# Mutating a minibinder against a CID domain-containing protein

The target is a CID domain-containing protein from Bilateria, possibly a single domain of it.

Target sequence: MDVVKSFNDELSGIYEAKPPISRAKMSSLTKKAIKGIKFYKHIVQSVEKFVQKCRPEYKVPGLYVIDSVVRQSRHQFGAEKDVFMPRLCKNIITTFQHIYKCPEETSRRR

Starting binder sequence: MSLLERAAERFFEAAEEYQEAERRYEEEEEEDEEEEERLRGLAEDIFEALQFFLEALAEDEDVPEYVREQAREYLEEGEEEER

Predicted starting complex, target first:
């Protein structure tokens, strides 16, 4: 659980940094998520909540975090052992809708 | 239809198919390797569509320039990691 807290703290730190998100920050978040693979359900939940609650200018950075974690996990553990991609897929429609609502609304995240 | 809208449609189609397949599989009492492989392929389709969405963000005229610039930087960073 300490690793989940560390990930959550760094994720929340995105609000203090203006986009674009630095390469170092993205790499650090990704490494923490992978290090916390034992608690992947909590890690995914944290990212999903971040995307849901964050200001519009941080929605796309949230999608980058998702993409980066999945890519690294599949690279490191292989497609059959990666737990992040299938776990994210369970709620991915809802998560994506927080990022993209163009057909029903002109107020897109941007 | 813009590239962004096409990417979003592709995403929703893949995601809806994945969630329906997962729902049916959870109702099965036995493991089914073929269906697990099918679910994995659908998940890959979802994330491929997300990748297209990120690429479309870099070029869509209705997307704020700051967002387009950020998308380009992210995509370029991924390419450099393949060296």
């Amino acid at each position: 659980m300490d690793v989940v807290k560390s990930f959550n703290d760094e994720l929340s730190g995105i609000y203090e940094a203006k986009p674009p998100i630095s390469r170092a920050k993205m790499s650090s978040l990704t490494k923490k998520a992978i290090k916390g693979i034992k608690f992947y359900k909590h890690i995914v939940q944290s990212v999903e909540k971040f995307v849901q609650k964050c200001r519009p200018e941080y929605k796309v950075p949230g999608l980058y975090v998702i993409d980066s974690v999945v890519r690294q996990s599949r690279h490191q553990f292989g497609a059959e052992k990666d737990v992040f991609m299938p776990r994210l897929c369970k709620n991915i429609i809802t998560t994506f809708q927080h990022i993209y609502k163009c057909p029903e609304e002109t107020s897109r995240r941007r | 239809m813009s590239l962004l809208e096409r990417a979003a449609e592709r995403f929703f189609e893949a995601a809806e198919e994945y969630q329906e397949a997962e729902r049916r599989y959870e109702e099965e009492e036995e493991e089914d390797e073929e269906e697990e492989e099918r679910l994995r392929g659908l998940a890959e389709d979802i994330f491929e569509a997300l990748q297209f969405f990120l690429e479309a963000l870099a070029e869509d005229e209705d997307v704020p320039e700051y967002v387009r610039e950020q998308a380009r930087e992210y995509l370029e960073e991924g390419e450099e990691e393949e060296r």

All structures and outcomes here are computed predictions, not measurements, and real binding may differ.

## E77D

Q: Glu77, on the binder's third helix, forms a salt bridge with target Arg23. What happens when it is shortened to aspartate?

A: The mutation is predicted to be neutral, and the starting design remains the current lead. Asp77 keeps the salt bridge, so either acid apparently reaches far enough.

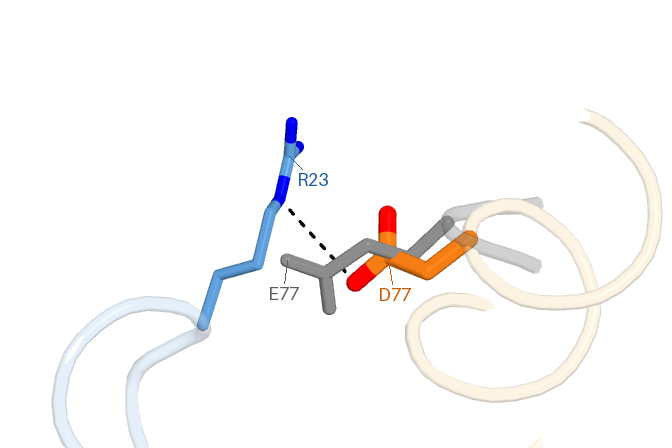
E77D beside target Arg23, with the old side chain gray, the new one orange and target residues blue. Throughout, dashed lines are the polar contacts of just the one model drawn; the discussion ignores those that don't recur across predictions.

## A43Q

Q: Ala43, on the binder's second helix, touches target Met85. How does glutamine fare here?

A: This variant ranks better and becomes the current lead. Gln43 lies against target Pro86 and Cys89, probably covering surface that alanine is too short to reach.

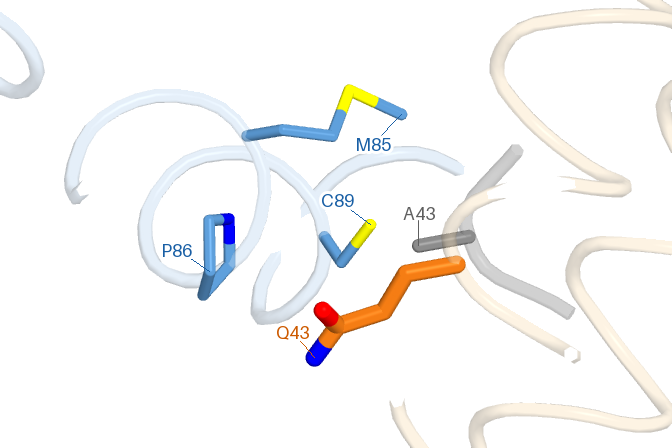
A43Q with target Met85, Pro86 and Cys89.

## E26Q

Q: Binder Glu26, on the first helix, pairs with target Lys90 in the starting design but has no stable contact in the current lead. Does removing its charge matter?

A: The ranking hardly moves, and Glu26 stays. Gln26 also lacks a lasting partner, which may explain the indifference.

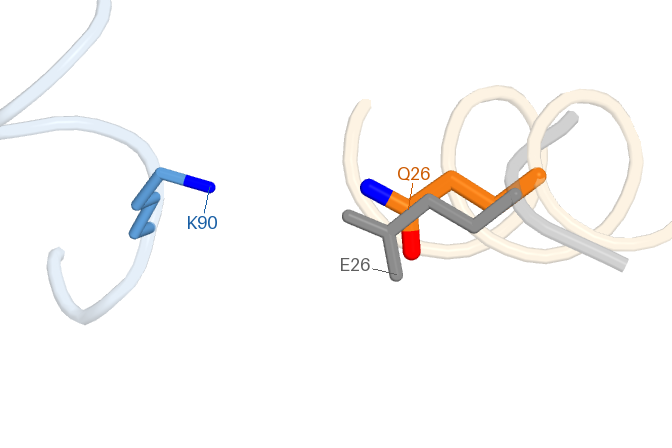
E26Q with target Lys90.

## L50I

Q: Leu50, on the binder's second helix, rests against target Leu63 and Asp67. What does its isomer isoleucine do?

A: It is predicted to be beneficial and is carried forward. Ile50 touches only Leu63, while binder Phe11 regains a contact with target Ile93. The different branching may fit better, though the contacts offer no clear explanation.

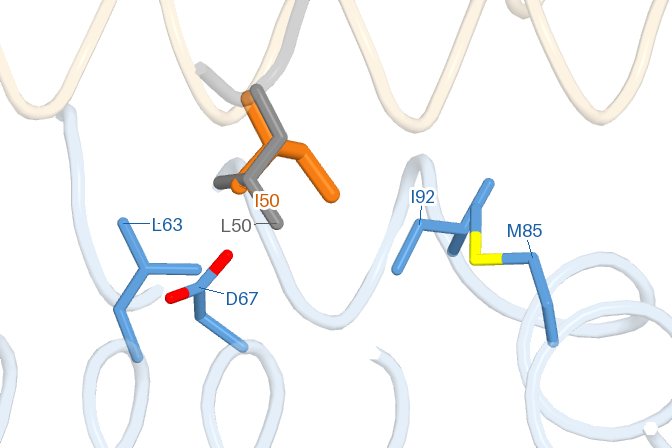
L50I with target Leu63, Asp67, Met85 and Ile92.

## R40Y

Q: Arg40, on the binder's second helix, only grazes Glu80 in a target loop. How does tyrosine compare?

A: Tyrosine ranks worse, so Arg40 stays. Tyr40 hydrogen-bonds to target Arg74 and touches Met85, gains that leave the result unexplained. Losing a positive charge near the target's Glu80 is one possible cost.

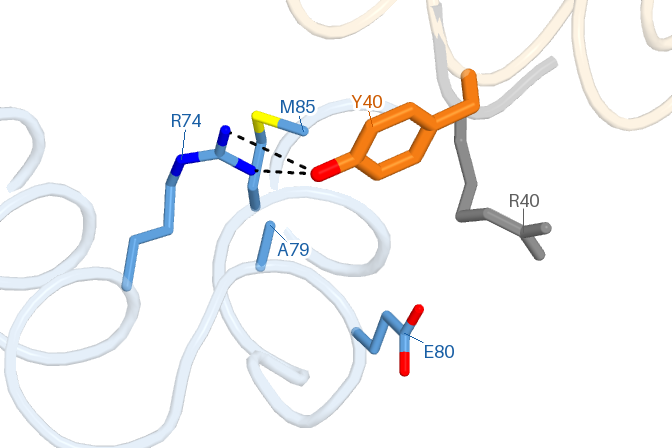
R40Y with target Arg74, Ala79, Glu80 and Met85.

## L54F, E73W and Y74R

Q: Leu54, on the binder's second helix, contacts target Leu63, Tyr64 and Asp67. On its third helix, Glu73 has no regular partner, while Tyr74 touches and hydrogen-bonds to target Tyr64, Asp67 and Ser68. What if they become phenylalanine, tryptophan and arginine, respectively?

A: Together they are predicted to improve binding, and all three enter the current lead. Phe54 keeps leucine's partners, and Trp73 spreads across target Pro20, Ile21, Ser22 and Arg23. Binder Arg74 forms a salt bridge with target Asp67 and lies against Tyr64 and Arg71, despite the latter's like charge. Broader aromatic coverage and the new charge pair may both help, but this variant cannot separate them.

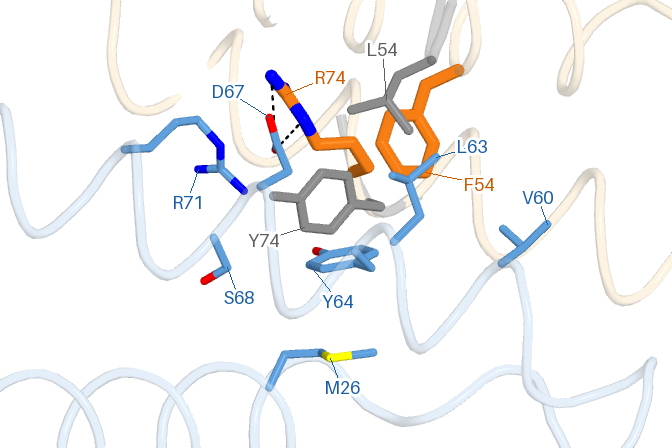
Y74R and L54F with target Met26, Val60, Leu63, Tyr64, Asp67, Ser68 and Arg71.

## E16Y

Q: Glu16, on the binder's first helix, brushes target Ile93. What follows from placing tyrosine there?

A: The predicted effect is neutral, and the current lead stands. Tyr16 settles against Ile93, but neighboring binder residues already cover that side chain, so another contact may add little.

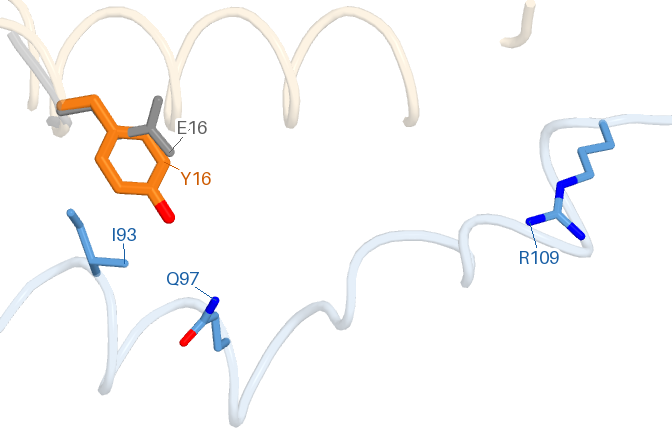
E16Y with target Ile93, Gln97 and Arg109.

## E77I

Q: Binder Glu77 now makes salt bridges with target Arg23 and Arg71 and a hydrogen bond to Tyr64. How does isoleucine fare?

A: It is predicted to be deleterious and is dropped. Ile77 only leans on Tyr64. A hydrocarbon side chain cannot hydrogen-bond, which probably makes it a poor match for this polar patch.

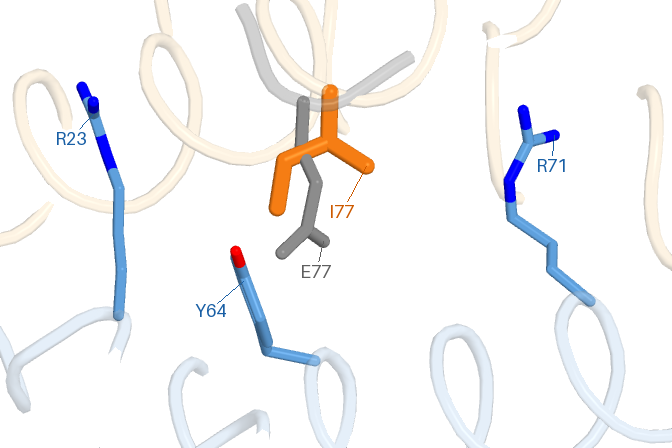
E77I with target Arg23, Tyr64 and Arg71.

## Q43Y, W73D and E80D

Q: Binder Gln43 touches target Met85, Pro86 and Cys89, binder Trp73 covers target Pro20 through Arg23, and binder Glu80 pairs with Arg23. What if the first becomes tyrosine and the others aspartate?

A: The variant ranks far worse and is discarded. Tyr43 keeps the same partners, but Asp73 touches only Arg23, and Asp80 loses the salt bridge. Uncovering the target loop from Pro20 to Ser22 is a plausible cause, although no single mutation can be blamed.

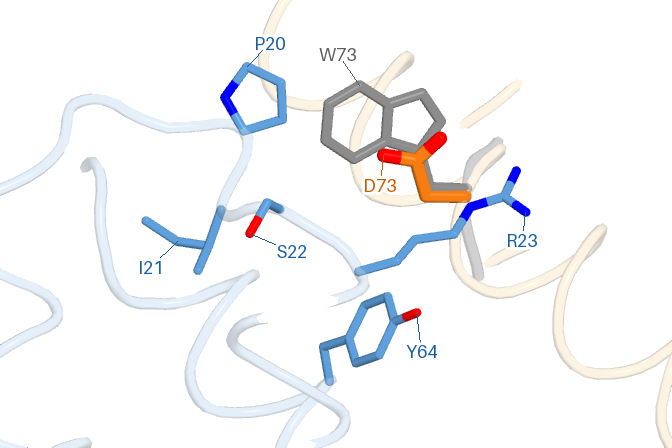
W73D with target Pro20, Ile21, Ser22, Arg23 and Tyr64.

## E5A

Q: Glu5, early in the binder's first helix, has only glancing contact with target Tyr100. What does trimming it to alanine do?

A: Predicted binding is essentially unchanged, and Glu5 stays. Ala5 is just as marginal to Tyr100, suggesting that this position contributes little.

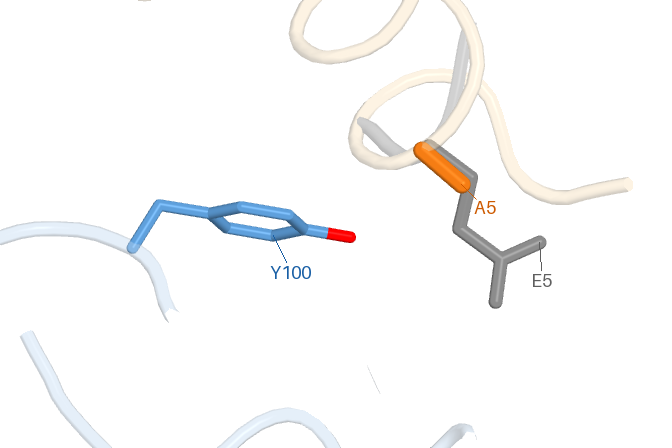
E5A with target Tyr100.

## E77Q

Q: Binder Glu77 pairs with target Arg23 and Arg71 and hydrogen-bonds to Tyr64. How does its uncharged counterpart, glutamine, compare?

A: The two rank about equally, so the current lead keeps glutamate. Gln77 loses the salt bridges but retains the hydrogen bond to Tyr64. Set beside isoleucine, this suggests that polarity matters more here than charge.

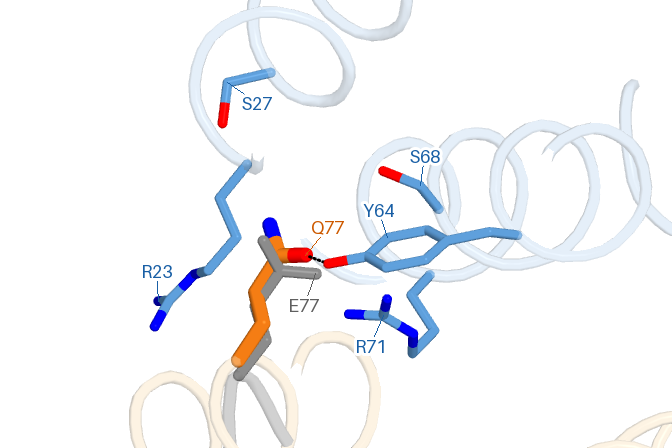
E77Q with target Arg23, Ser27, Tyr64, Ser68 and Arg71.

## R74Y

Q: Binder Arg74 forms a salt bridge with target Asp67 and contacts Tyr64 and Arg71. What happens when the original tyrosine returns?

A: The reversal is predicted to impair binding severely, and arginine stays. Tyr74 touches only Tyr64, without recovering its earlier hydrogen bonds, and binder Glu77 loses its bridge to target Arg71. Arginine thus appears important in this background, probably through its pairing with Asp67.

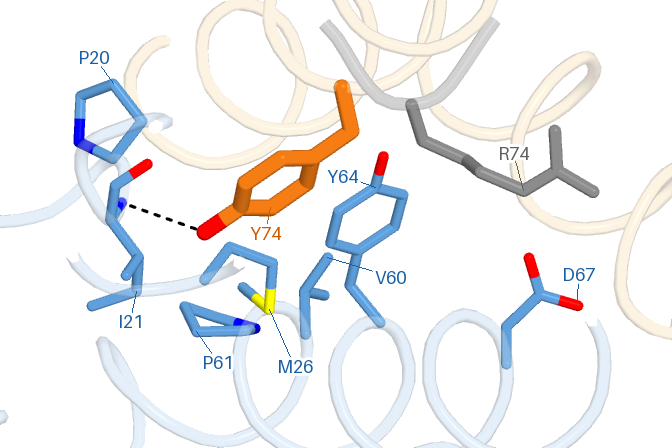
R74Y with target Pro20, Ile21, Met26, Val60, Pro61, Tyr64 and Asp67.

## F54M

Q: Binder Phe54 sits against target Leu63, Tyr64 and Asp67. What is the effect of methionine, another hydrophobic residue?

A: Methionine ranks far worse and is not kept. Met54 still meets Tyr64 and Asp67 but loses Leu63, and contacts shift along the binder's second helix. A rigid ring probably fills this site better than a slender, flexible chain.

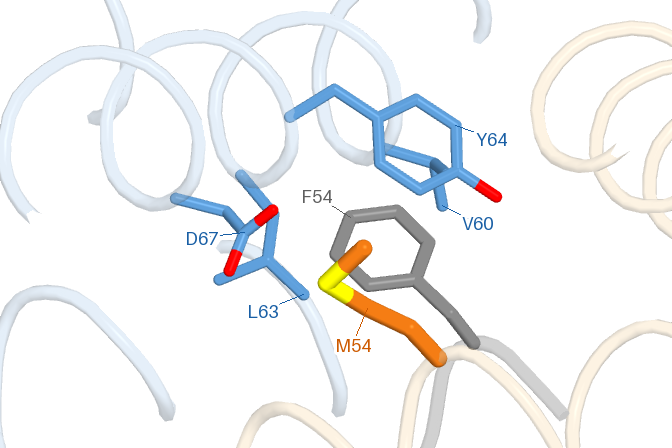
F54M with target Val60, Leu63, Tyr64 and Asp67.

## F11A, Q19F and E77W

Q: Binder Phe11 nestles against target Ile92, Ile93 and Phe96. Binder Gln19 touches Ile93 and hydrogen-bonds to the backbone of target Lys90, while binder Glu77 engages target Arg23, Tyr64 and Arg71. What if they become alanine, phenylalanine and tryptophan, respectively?

A: The combination is predicted to be strongly deleterious and is rejected. The binder can no longer be placed reliably, so its new contacts are unknown. Lost hydrophobic bulk at 11 or large rings at the polar positions could be responsible.

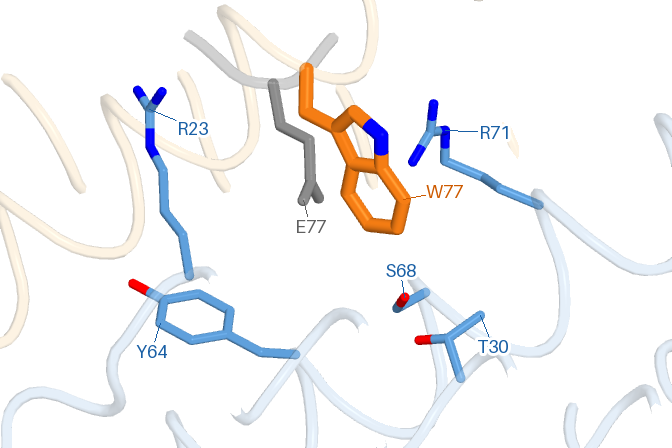
E77W with target Arg23, Thr30, Tyr64, Ser68 and Arg71.

## A15K, F47N and Q70K

Q: Binder Ala15 touches target Ile93, and binder Phe47 contacts target Ile66, Val70, Met85 and Cys89. Binder Gln70 meets target Pro20, Val60 and Tyr64 and hydrogen-bonds to the Ile21 backbone. How do lysines at 15 and 70 fare with asparagine at 47?

A: They rank far worse, leaving the current lead in place. No trustworthy bound arrangement emerges. Each mutation puts a charged or polar group against largely hydrophobic surface, a likely penalty, but their individual shares are unknown.

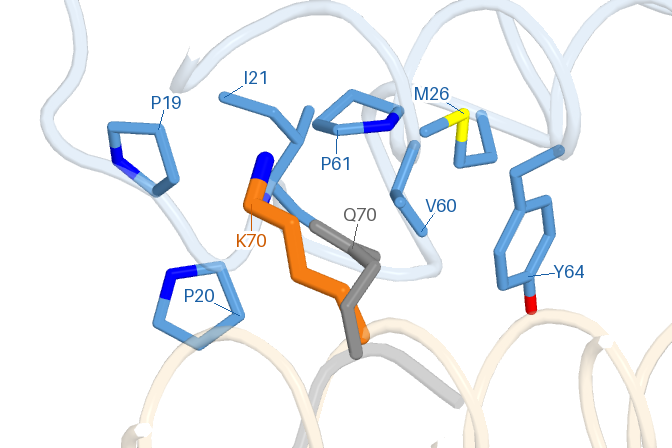
Q70K, with the variant overlaid on the earlier design's pose, beside target Pro19, Pro20, Ile21, Met26, Val60, Pro61 and Tyr64.

## Q19M, E44Q and F54K

Q: Binder Gln19 hydrogen-bonds to the target's Lys90 backbone, binder Glu44 pairs with target Arg74 and touches Met85, and binder Phe54 contacts target Leu63, Tyr64 and Asp67. What do methionine, glutamine and lysine do in their respective places?

A: A large loss of binding is predicted, and none is adopted. Met19 touches target Ile93 without the backbone bond, and Gln44 trades its salt bridge for a hydrogen bond. Lys54 gains a salt bridge to Asp67 but loses Leu63. That loss echoes F54M, although the other mutations may contribute.

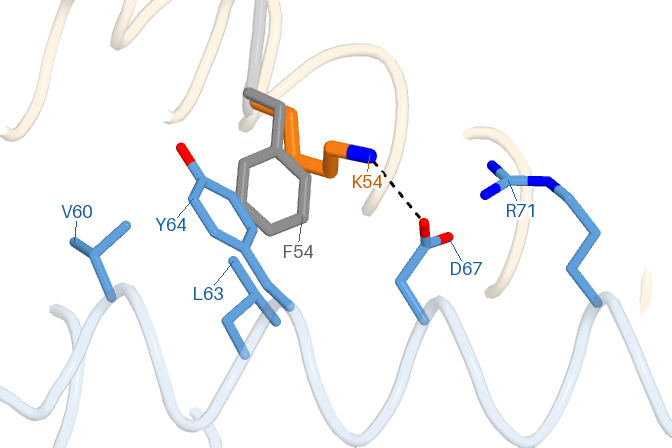
F54K with target Val60, Leu63, Tyr64, Asp67 and Arg71.

## Q19N

Q: Binder Gln19 reaches the backbone of target Lys90 and rests on Ile93. What happens with the shorter asparagine?

A: This mutation is predicted to be neutral, and Gln19 stays. Asn19 only skims target Cys89 and Ile93, so the backbone hydrogen bond appears dispensable.

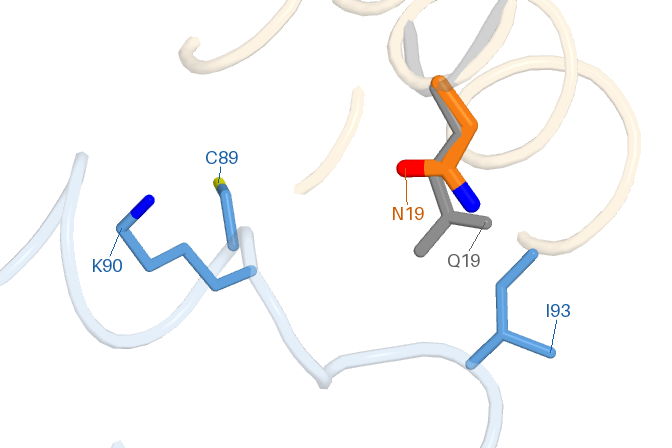
Q19N with target Cys89, Lys90 and Ile93.

## The final design

The best design carries A43Q, L50I, L54F, E73W and Y74R. It ranks far better than the start, and its interface is predicted with confidence.

Final sequence: MSLLERAAERFFEAAEEYQEAERRYEEEEEEDEEEEERLRGLQEDIFEAIQFFFEALAEDEDVPEYVREQARWRLEEGEEEER

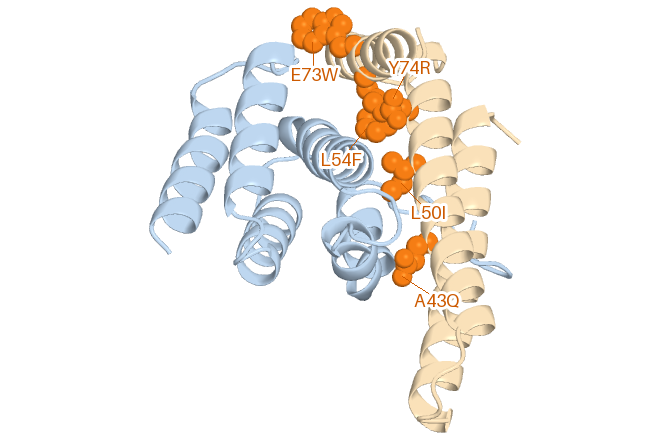
The whole final complex, with the target pale blue, the binder pale orange and side chains that differ from the start as orange spheres.

## What this target wants from a binder

The clearest predicted preferences lie along the target helix bearing Leu63, Tyr64 and Asp67. There the predictions favor phenylalanine at binder position 54, arginine at 74 to pair with Asp67, and isoleucine over leucine at 50. Binder position 77 favors a hydrogen-bonding side chain, either glutamate or glutamine.

Elsewhere, they favor glutamine over alanine at binder position 43, beside target Pro86 and Cys89. The best design also has Phe11 and Phe47 on hydrophobic target surface, with Gln70 and Trp73 against the target's Pro20 loop, though support for these four comes only from combined mutations. Binder positions 5, 16, 19 and 26 tolerate the single mutations tried.

The predictions argue against methionine at 54, isoleucine at 77 and tyrosine at 40 or, in the final background, at 74. Less certainly, they disfavor replacing the interface rings at 11, 47, 54 and 73 with small, polar or charged side chains, even when a new salt bridge results.